# Reading the Binder Surface on a PIN Domain-Containing Protein

The target is a PIN domain-containing protein from Gammaproteobacteria, and the sequence used here may be only one domain of it. PIN domains are best known as nucleases that cut RNA.

Target sequence: MLDDLLRRYRRAGVMLDTNLLVMYLIGVYDKELVPQFKRTEKYSVDDFEFLEFYVGQFDKLIVTPHVLAETWNFIEKIPKHQFDDFLSKVVPHIEVFEEEYVNKKTLLSSKGFSYIGITDMAVIQAAKSKKCFVITDDLRAYTHFFENGVETININHLRTI

The site is a mixed surface. Target helices supply Asp47, Leu139, Arg140, Tyr142, Thr143, His144, Phe146, Glu147, Asn156, His157 and Thr160. A strand adds Asn154, and loops add Lys42, Tyr43, Tyr115, Asp137, Asp138 and Ile161. A binder therefore meets charge, polar groups and greasy or aromatic patches close together.

The binder is a minibinder of 63 residues.

Starting binder sequence: NKLTKKEKEEKLKILEPLIKVPILKKLAKNVYEFVKNQSEDEDNKDVIESEVDYLEKIYKEQQ

The two are predicted to dock like this:
């Protein structure tokens, strides 16, 4: 399954939900911070190392403006004395992400918007448009993505330690 | 389909010992928290049953 998904989606790319993108960026800065940072405390260093390895095999990481904005709101809680160093290491990674914009009219008019919400609906519509693959650890989001025809995996199926 | 209160309790009881199995721990915790936090209005029964069945399958394969 993992090799098949990588083969099928290598060029189209991969998307992460907010939880995993926060972990990814915190870990890029300092993998030991992952289990210490409140928003990512449920993840281990091994979880970050696996995610980094797997995602790094795809040609691109795709973000929506909504996921990026939500991610940033959590990351801004990094202590102020570390934040300039964090930016210097993380901004170059963000700069190479592919950004997929989904217009508000599309999001608000999409079936299921009232219970899926703007951020998850934007992931759904972006993934359909880019024909890409989504990784999440949120089974509620997973259910929404699956029901809308988006290829999605629960990262916890990939965590074998 | 929605989980009944009884079904929710049954799934949690199945999941509790699986959290202690090292290879299953992370997925079992992920599913446990999802089941625990289900509201009465949520239609997630099929996903929950699929995940619990998967965990039980892997557990039996280790027997």
């Amino acid at each position: 399954m993992l090799d098949d998904l990588l083969r099928r989606y290598r060029r189209a790319g991969v998307m992460l939900d907010t939880n995993l993108l926060v972990m990814y960026l915190i870990g890029v800065y300092d993998k030991e911070l992952v289990p210490q940072f409140k928003r990512t405390e449920k993840y281990s260093v091994d979880d970050f190392e696996f995610l980094e390895f797997y995602v790094g095999q795809f040609d691109k990481l795709i973000v929506t403006p909504h996921v990026l904005a939500e991610t940033w709101n959590f990351i801004e809680k990094i202590p102020k004395h570390q934040f300039d160093d964090f930016l210097s290491k993380v901004v170059p990674h963000i700069e190479v992400f592919e950004e997929e914009y989904v217009n508000k009219k599309t999001l608000l008019s999409s079936k299921g918007f009232s219970y899926i919400g703007i951020t998850d609906m934007a992931v759904i519509q972006a993934a359909k448009s880019k024909k890409c693959f989504v990784i999440t650890d949120d089974l509620r989001a997973y259910t929404h993505f699956f029901e809308n025809g988006v290829e999605t995996i629960n990262i916890n199926h990939l965590r074998t330690i | 389909n929605k989980l009944t209160k009884k079904e929710k309790e049954e799934k949690l009881k199945i999941l509790e010992p699986l959290i202690k199995v090292p290879i299953l721990k992370k997925l079992a915790k992920n599913v446990y928290e999802f089941v625990k936090n289900q509201s009465e209005d949520e239609d997630n029964k099929d996903v929950i049953e699929s995940e619990v069945d998967y965990l039980e399958k892997i557990y039996k394969e280790q027997q």

Its second helix carries Lys26, Leu27, Asn30 and Phe34, a loop carries Glu42, and its third helix carries Val47, Glu51 and Tyr54. All of these touch the target in the model. Both the structures and the effects of substitutions described here are computed; none has been measured. Each mutant is compared with the baseline, meaning the best design so far.

## Lysine 26 to arginine, with glutamate 42 to glutamine

On the binder's second helix, Lys26 forms a salt bridge with target Asp47 and also lies against target Arg159, a like charge. In a binder loop, Glu42 forms a salt bridge with target Arg140. Does making both substitutions give this binder better affinity for the target than the baseline has?

No, the predicted affinity is far poorer, and the baseline stays. The model finds no dependable placement for this mutant, so its new contacts can't be read. Arginine keeps the positive charge at 26, while glutamine gives up the negative charge at 42. That loss may matter, but the pair can't be separated here.

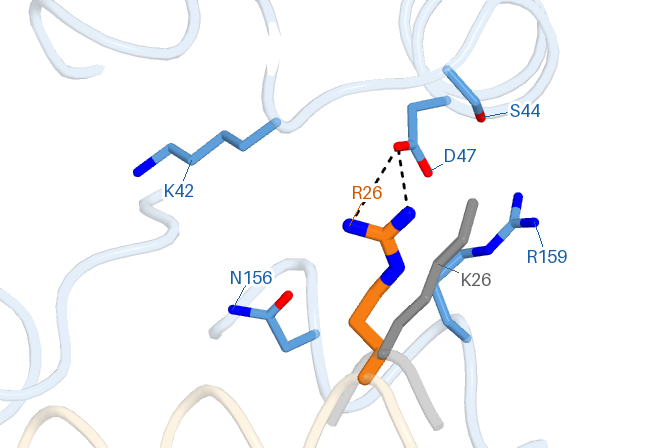
Lysine 26 to arginine in close-up, with the old side chain gray, the new one orange, and target residues Lys42, Ser44, Asp47, Asn156 and Arg159 blue. The close-ups each come from a single predicted structure, whose polar contacts are dashed; the text follows the consensus of the predictions, so the two can differ.

## Glutamate 51 to leucine

Glu51 sits on the binder's third helix, where it touches target Leu139 and His157 and hydrogen-bonds to His157. If leucine took its place, would the complex with the target be more or less stable?

Much less stable, according to the prediction, so the baseline is unchanged. The mutant's pose is too uncertain to give new contacts. A likely reason is that leucine can't replace the hydrogen bond to target His157, even though it could still suit Leu139.

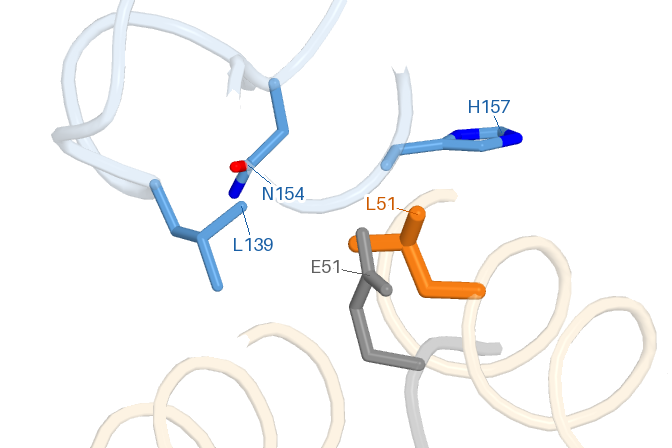
Glutamate 51 to leucine, shown with target residues Leu139, Asn154 and His157.

## Glutamate 42 to arginine

The binder's Glu42 is again the residue in question, with its salt bridge to target Arg140. Would reversing its charge hurt how this binder sticks to the target?

Yes, it's predicted to hurt, plainly though not drastically. The baseline keeps its glutamate. No trustworthy arrangement emerges for the mutant, but the charges suggest an explanation: arginine would set a positive group near the target's own arginine, where an attraction used to be.

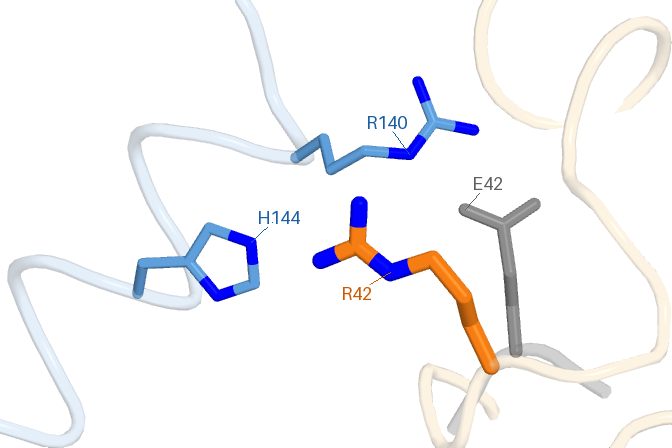
Glutamate 42 to arginine, laid onto the earlier design's pose, with target residues Arg140 and His144.

## Leucine 27 to phenylalanine, with phenylalanine 34 to leucine

Both residues lie on the binder's second helix. Leu27 rests against target Asn156 and His157, and Phe34 covers target Leu139 and Arg140. The two substitutions move an aromatic ring from one position to the other. Does this exchange give the binder better affinity for the target than the baseline has?

No, affinity is predicted to be far poorer, and the exchange is not kept. The model can't place the mutant with confidence. Losing the ring beside Leu139 and Arg140 could be the cause, but this mutant alone can't show which substitution does the damage.

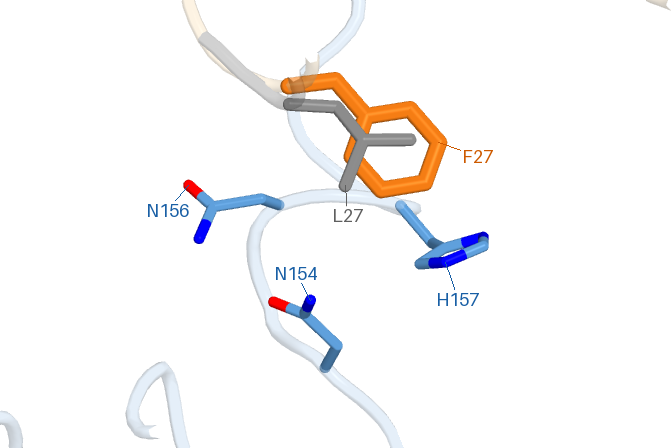
Leucine 27 to phenylalanine, laid onto the earlier design's pose, with target residues Asn154, Asn156 and His157.

## Asparagine 30 to threonine

Asn30, on the binder's second helix, is busy. Its side chain hydrogen-bonds to the backbone of target Asp137 and to target Asn154 and Asn156, and it also touches Leu139. With threonine there instead, would the complex be more or less stable?

Far less stable, the model predicts, so asparagine remains in the baseline. The new contacts are not resolved. Threonine is polar but has no amide group, so it probably can't satisfy the same set of partners.

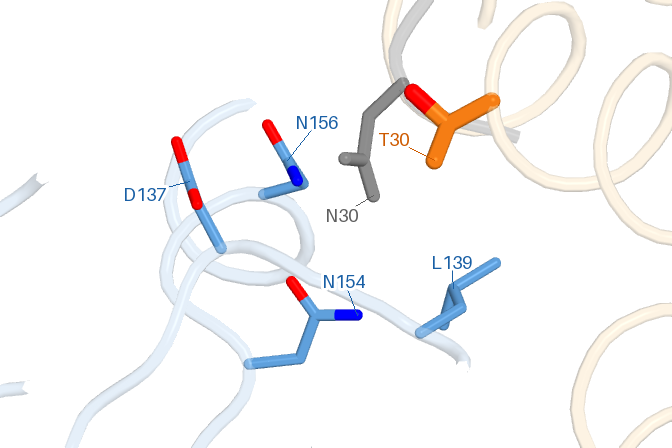
Asparagine 30 to threonine, with target residues Asp137, Leu139, Asn154 and Asn156.

## Asparagine 30 to arginine

The same binder asparagine, with the same hydrogen bonds to target Asp137, Asn154 and Asn156, now gives way to a long, positively charged side chain. Would this substitution hurt how the binder sticks to the target?

Yes, it's predicted to hurt badly, and the baseline stands. Once more there is no reliable pose to inspect. Arginine can form hydrogen bonds, so their mere availability isn't enough; its greater bulk and its charge are the likelier problems in a spot that asparagine fits.

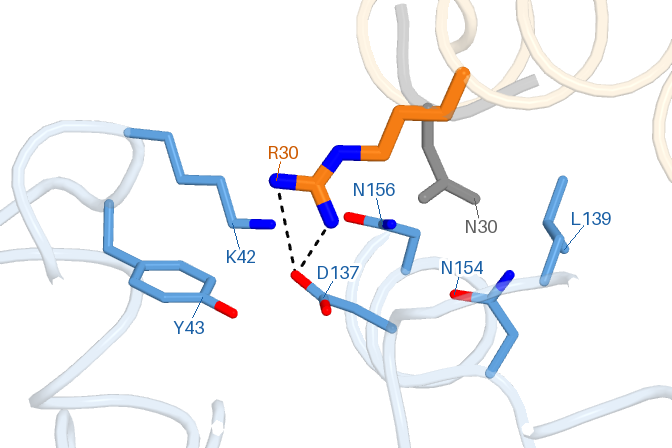
Asparagine 30 to arginine, with target residues Lys42, Tyr43, Asp137, Leu139, Asn154 and Asn156.

## Leucine 27 to isoleucine, with phenylalanine 34 to leucine

In the baseline, the binder's Leu27 touches target Asn156 and His157, while its Phe34 touches target Leu139 and Arg140. Here position 27 keeps a greasy side chain of the same size, and position 34 loses its ring. Does the double mutant have better affinity for the target than the baseline?

No, much poorer affinity is predicted, and neither substitution is carried forward. The resulting interface can't be modelled with confidence. Because the change at 27 is so mild, suspicion falls on the lost ring at 34, although the two arrive together.

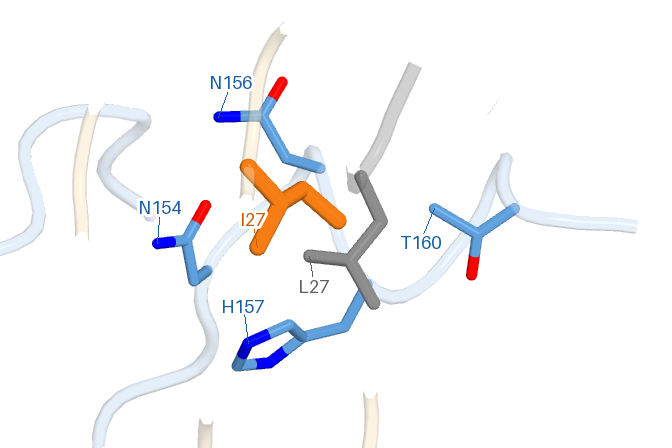
Leucine 27 to isoleucine, with target residues Asn154, Asn156, His157 and Thr160.

## Lysine 11 to arginine

Lys11 is on the binder's first helix and has no lasting contact with the target. If arginine replaced it, would the complex be more or less stable?

About equally stable, by prediction, so the baseline stays as it is. Arg11 doesn't reach the target either. Elsewhere, the binder's Leu27 picks up a contact with target Thr160, without visible benefit. Swapping one positive residue for another away from the interface would be expected to change little.

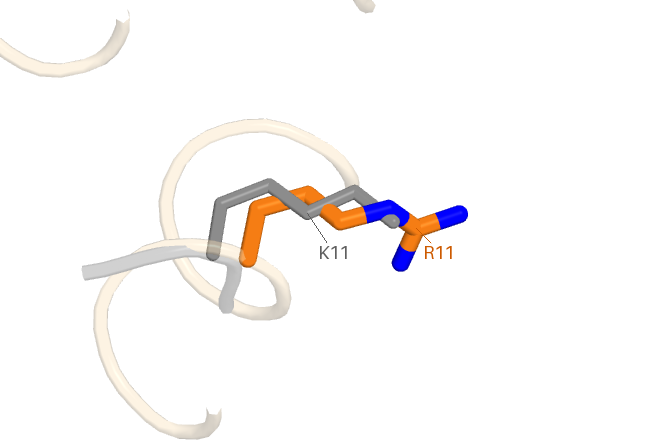
Lysine 11 to arginine, with no target residue close enough to be drawn.

## Phenylalanine 34 to methionine, with tyrosine 54 to isoleucine

On the binder's second helix, Phe34 lies against target Leu139 and Arg140. On its third, Tyr54 lies against target His157. Both aromatic rings are replaced by greasy chains without rings. Would that hurt how the binder sticks to the target?

Yes, a large loss is predicted, and the baseline keeps both rings. The mutant has no well-defined pose. Greasiness alone seems not to make up for two missing aromatic side chains, though their separate shares remain unknown here.

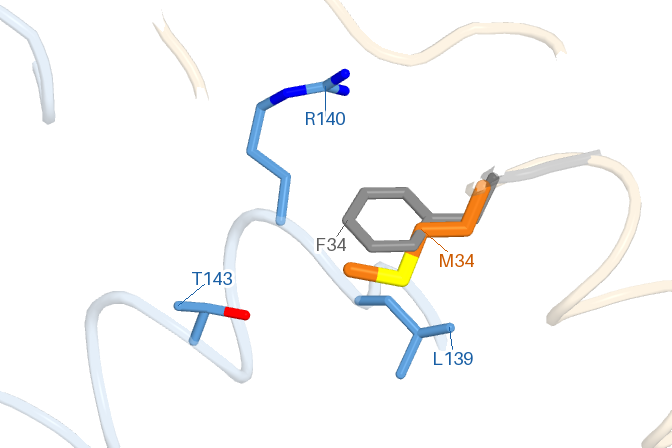
Phenylalanine 34 to methionine from the double mutant, laid onto the earlier design's pose, with target residues Leu139, Arg140 and Thr143.

## Phenylalanine 34 to methionine

Now tyrosine 54 is left alone, and only the binder's Phe34, the neighbor of target Leu139 and Arg140, is changed. Does methionine give better affinity for the target than the baseline has?

No, the predicted affinity is again far poorer, and the baseline holds. Contacts can't be assigned with confidence, but this mutant shows that the change at 34 is harmful by itself. Methionine is greasy and flexible; the flat aromatic ring is probably what it fails to replace.

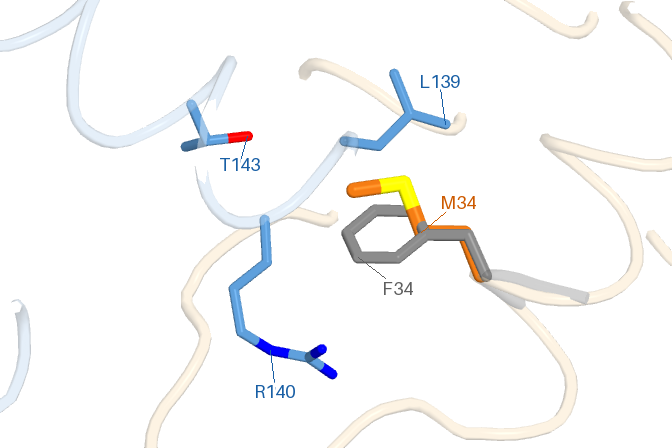
Phenylalanine 34 to methionine as a single substitution, laid onto the earlier design's pose, with target residues Leu139, Arg140 and Thr143.

## Glutamate 51 to histidine

The binder's Glu51 touches target Leu139 and His157, with a hydrogen bond to the latter. Histidine is also polar, but it brings a ring and gives up the full negative charge. Would the complex be more or less stable?

More stable, the prediction says, and this mutant becomes the new baseline. His51 rests against target Leu139 and Tyr142, and the binder's Tyr54 gains contact and a hydrogen bond with target Thr160. Lys26 loses its uneasy closeness to target Arg159. An aromatic yet polar side chain plausibly suits the mixed surroundings of position 51.

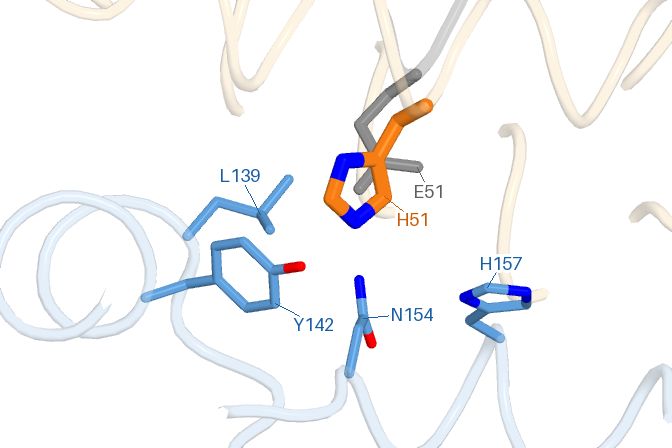
Glutamate 51 to histidine, with target residues Leu139, Tyr142, Asn154 and His157.

## Leucine 27 to glutamate, with aspartate 43 to arginine

In the current baseline, the binder's Leu27 lies against target Asn156, His157 and Thr160. Its loop residue Asp43 sits near target Glu147, a like charge. Would placing a negative charge at 27 and a positive one at 43 hurt how the binder sticks to the target?

Yes, it's predicted to hurt, by a clear margin, and the baseline is kept. Glu27 hydrogen-bonds to target Asn154 and Asn156 but loses its contact with His157 and Thr160. Arg43 makes only slight contact with Thr143 and Glu147, and the binder's Asn30 loses its bond to Asn154. The new polar contacts may not repay the lost greasy surface, though the two substitutions are not separated.

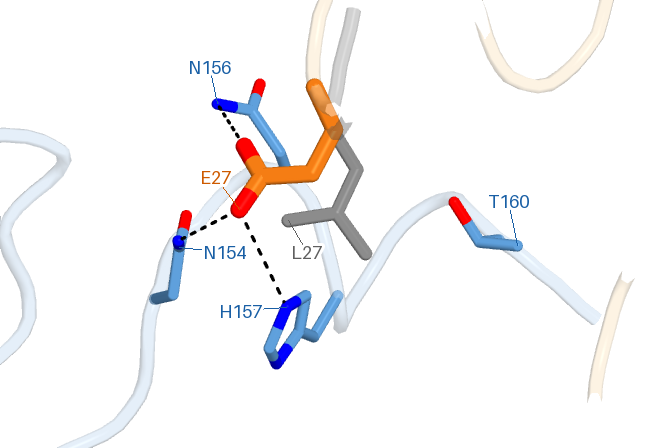
Leucine 27 to glutamate, with target residues Asn154, Asn156, His157 and Thr160.

## Isoleucine 23 to tyrosine, with asparagine 30 to glutamine

The binder's loop residue Ile23 only grazes target Thr160. Asn30 hydrogen-bonds to target Asn154, Asn156 and the backbone of Asp137. Does this pair of substitutions give better affinity for the target than the baseline has?

Yes, better affinity is predicted, and both changes enter the baseline. Tyr23 still only grazes Thr160. Gln30 keeps all of the hydrogen bonds and adds contact with target Leu139, while the binder's Val31 lets go of that residue. Glutamine keeps the amide on a longer chain, a likely reason it is tolerated, but the gain belongs to the pair.

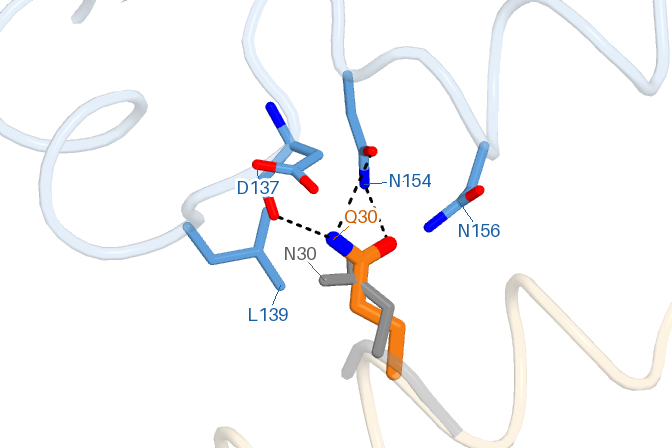
Asparagine 30 to glutamine, with target residues Asp137, Leu139, Asn154 and Asn156.

## Phenylalanine 34 to leucine

The binder's Phe34 still covers target Leu139 and Arg140. This time leucine replaces it with nothing else altered. Would the complex be more or less stable?

Far less stable, by prediction, so phenylalanine stays in the baseline. The model gives no firm placement. Leucine is greasy but smaller and has no ring, so size and aromaticity both probably count here.

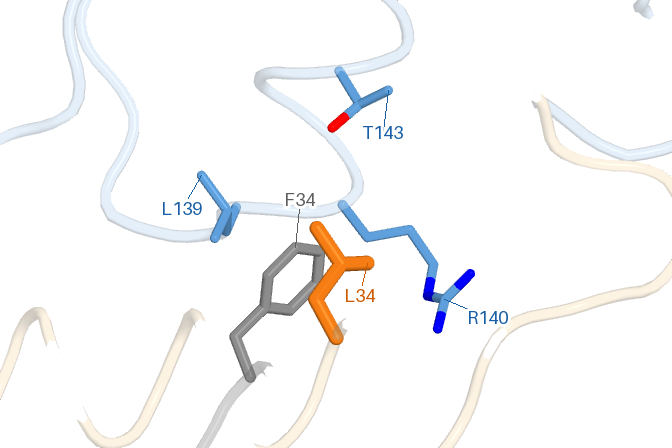
Phenylalanine 34 to leucine, with target residues Leu139, Arg140 and Thr143.

## Glutamine 38 to histidine

Gln38, on the binder's second helix, has no steady contact with the target. Would histidine there hurt how the binder sticks?

No, it should actually help, according to the model, and the mutant is the new baseline. His38 now lies against target Arg140. The binder's Glu42 gains a hydrogen bond to target His144, and Asp43 is no longer close to the like-charged Glu147. The ring probably offers Arg140 a surface that glutamine did not.

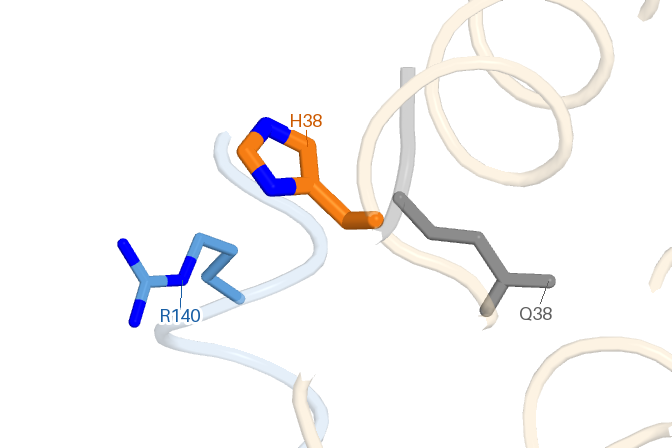
Glutamine 38 to histidine, with target residue Arg140.

## Leucine 27 to phenylalanine

Leu27 on the binder touches target Asn156 and His157. Phenylalanine now goes in by itself, with Phe34 left in place. Does it give better affinity for the target than the baseline has?

Yes, the predicted affinity is better, and Phe27 joins the baseline. It touches Asn156, His157 and also Thr160, while the binder's His51 gains contact with target Asn154. A larger, aromatic side chain likely covers more of this patch.

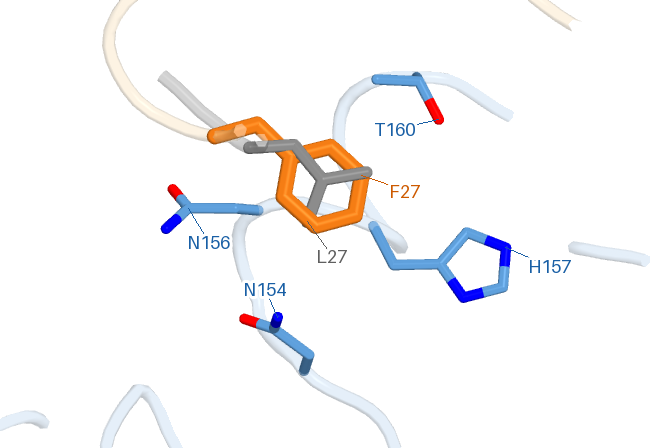
Leucine 27 to phenylalanine, with target residues Asn154, Asn156, His157 and Thr160.

## Aspartate 41 to glutamate, with isoleucine 58 to tyrosine

Neither binder residue has a steady contact with the target: Asp41 is in a loop, and Ile58 is on the third helix. With both substitutions made, would the complex be more or less stable?

More stable, the model predicts, and the double mutant becomes the baseline. Tyr58 lies against target Thr160, whereas Glu41 only just reaches Arg140. The binder's Glu42 loses its salt bridge with that same arginine. Tyrosine's larger side chain may explain the added contact, but the improvement can't be assigned to either change alone.

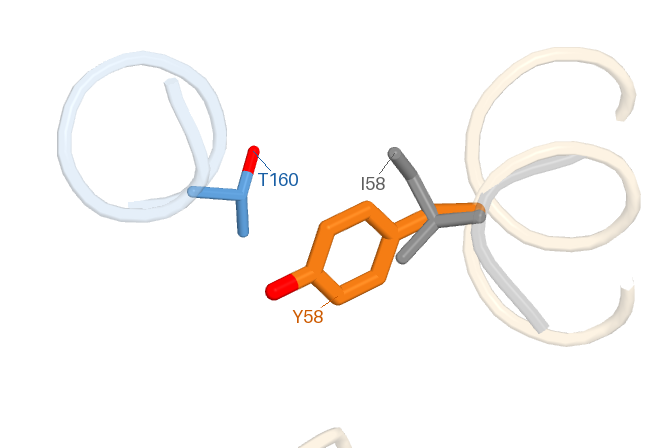
Isoleucine 58 to tyrosine, with target residue Thr160.

## Phenylalanine 27 to tryptophan, with histidine 38 to alanine

The binder's Phe27 lies against target Asn156, His157 and Thr160, and its His38 lies against target Arg140. One ring grows larger, and the other disappears. Would this hurt how the binder sticks to the target?

Yes, it's predicted to hurt plainly, so the baseline is retained. Trp27 keeps the same three neighbors, but Ala38 reaches nothing. The binder's Glu42 loses its contacts with target Tyr115 and His144, His51 loses its hydrogen bond to Asn154, and Asp43 is again near Glu147. Alanine is too small to replace the histidine contact, a plausible part of the loss, though tryptophan may share the blame.

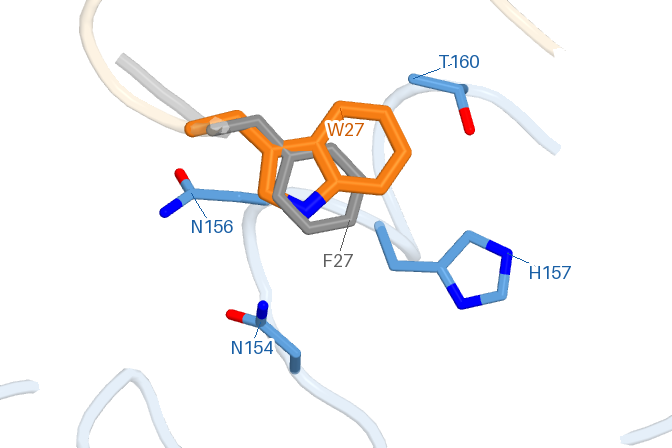
Phenylalanine 27 to tryptophan, with target residues Asn154, Asn156, His157 and Thr160.

## Valine 47 to proline

Val47, on the binder's third helix, lies against target Tyr142, Thr143 and Phe146. Does proline there give better affinity for the target than the baseline has?

No, far poorer affinity is predicted, and valine remains. The mutant has no dependable pose. Proline commonly disrupts helices, so the likely harm is to the helix itself as well as to this greasy contact.

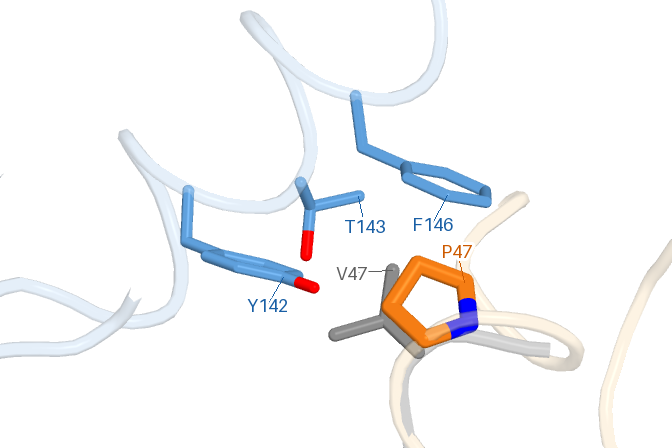
Valine 47 to proline, with target residues Tyr142, Thr143 and Phe146.

## What this target wants from a binder

The best design overall is the mutant that adds glutamate 41 and tyrosine 58, on top of the earlier gains at 51, 23, 30, 38 and 27. It is predicted to bind far better than the starting binder.

Final binder sequence: NKLTKKEKEEKLKILEPLIKVPYLKKFAKQVYEFVKNHSEEEDNKDVIESHVDYLEKYYKEQQ

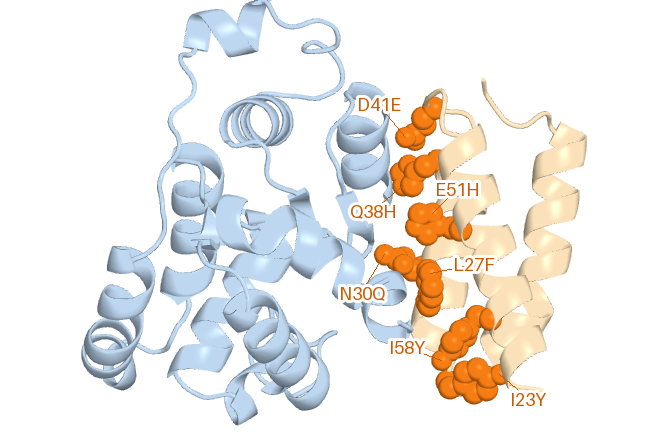
The whole final complex, with the target pale blue, the binder pale orange, and the side chains that differ from the start as orange spheres.

The predictions favor an aromatic and polar mix on the binder's second and third helices. Position 34 is the clearest case: keep phenylalanine against target Leu139 and Arg140, since leucine and methionine each fail there alone. Position 27 favors phenylalanine over leucine beside Asn156, His157 and Thr160. Glutamate and tryptophan look less promising there, but each was tested alongside another change.

Position 30 needs a side chain that can serve Asp137, Asn154 and Asn156 together. Asparagine and glutamine both do so in the models, while threonine and arginine do badly. Position 51 favors histidine, with leucine a poor choice. Histidine at 38 adds a useful contact with Arg140, and tyrosine at 58 is promising beside Thr160, though its own share of the gain is unproven.

At 42, keep glutamate and avoid arginine. Its salt bridge with Arg140 is not indispensable, because the final model lacks it yet keeps glutamate's contacts with Tyr115 and His144. Lys26 retains its salt bridge with Asp47 and is best left alone, as arginine there was tried only with a second change. Keep valine at 47 against Tyr142, Thr143 and Phe146, and keep proline out of that helix. Far from the surface, as at position 11, a like-for-like swap is expected to matter little.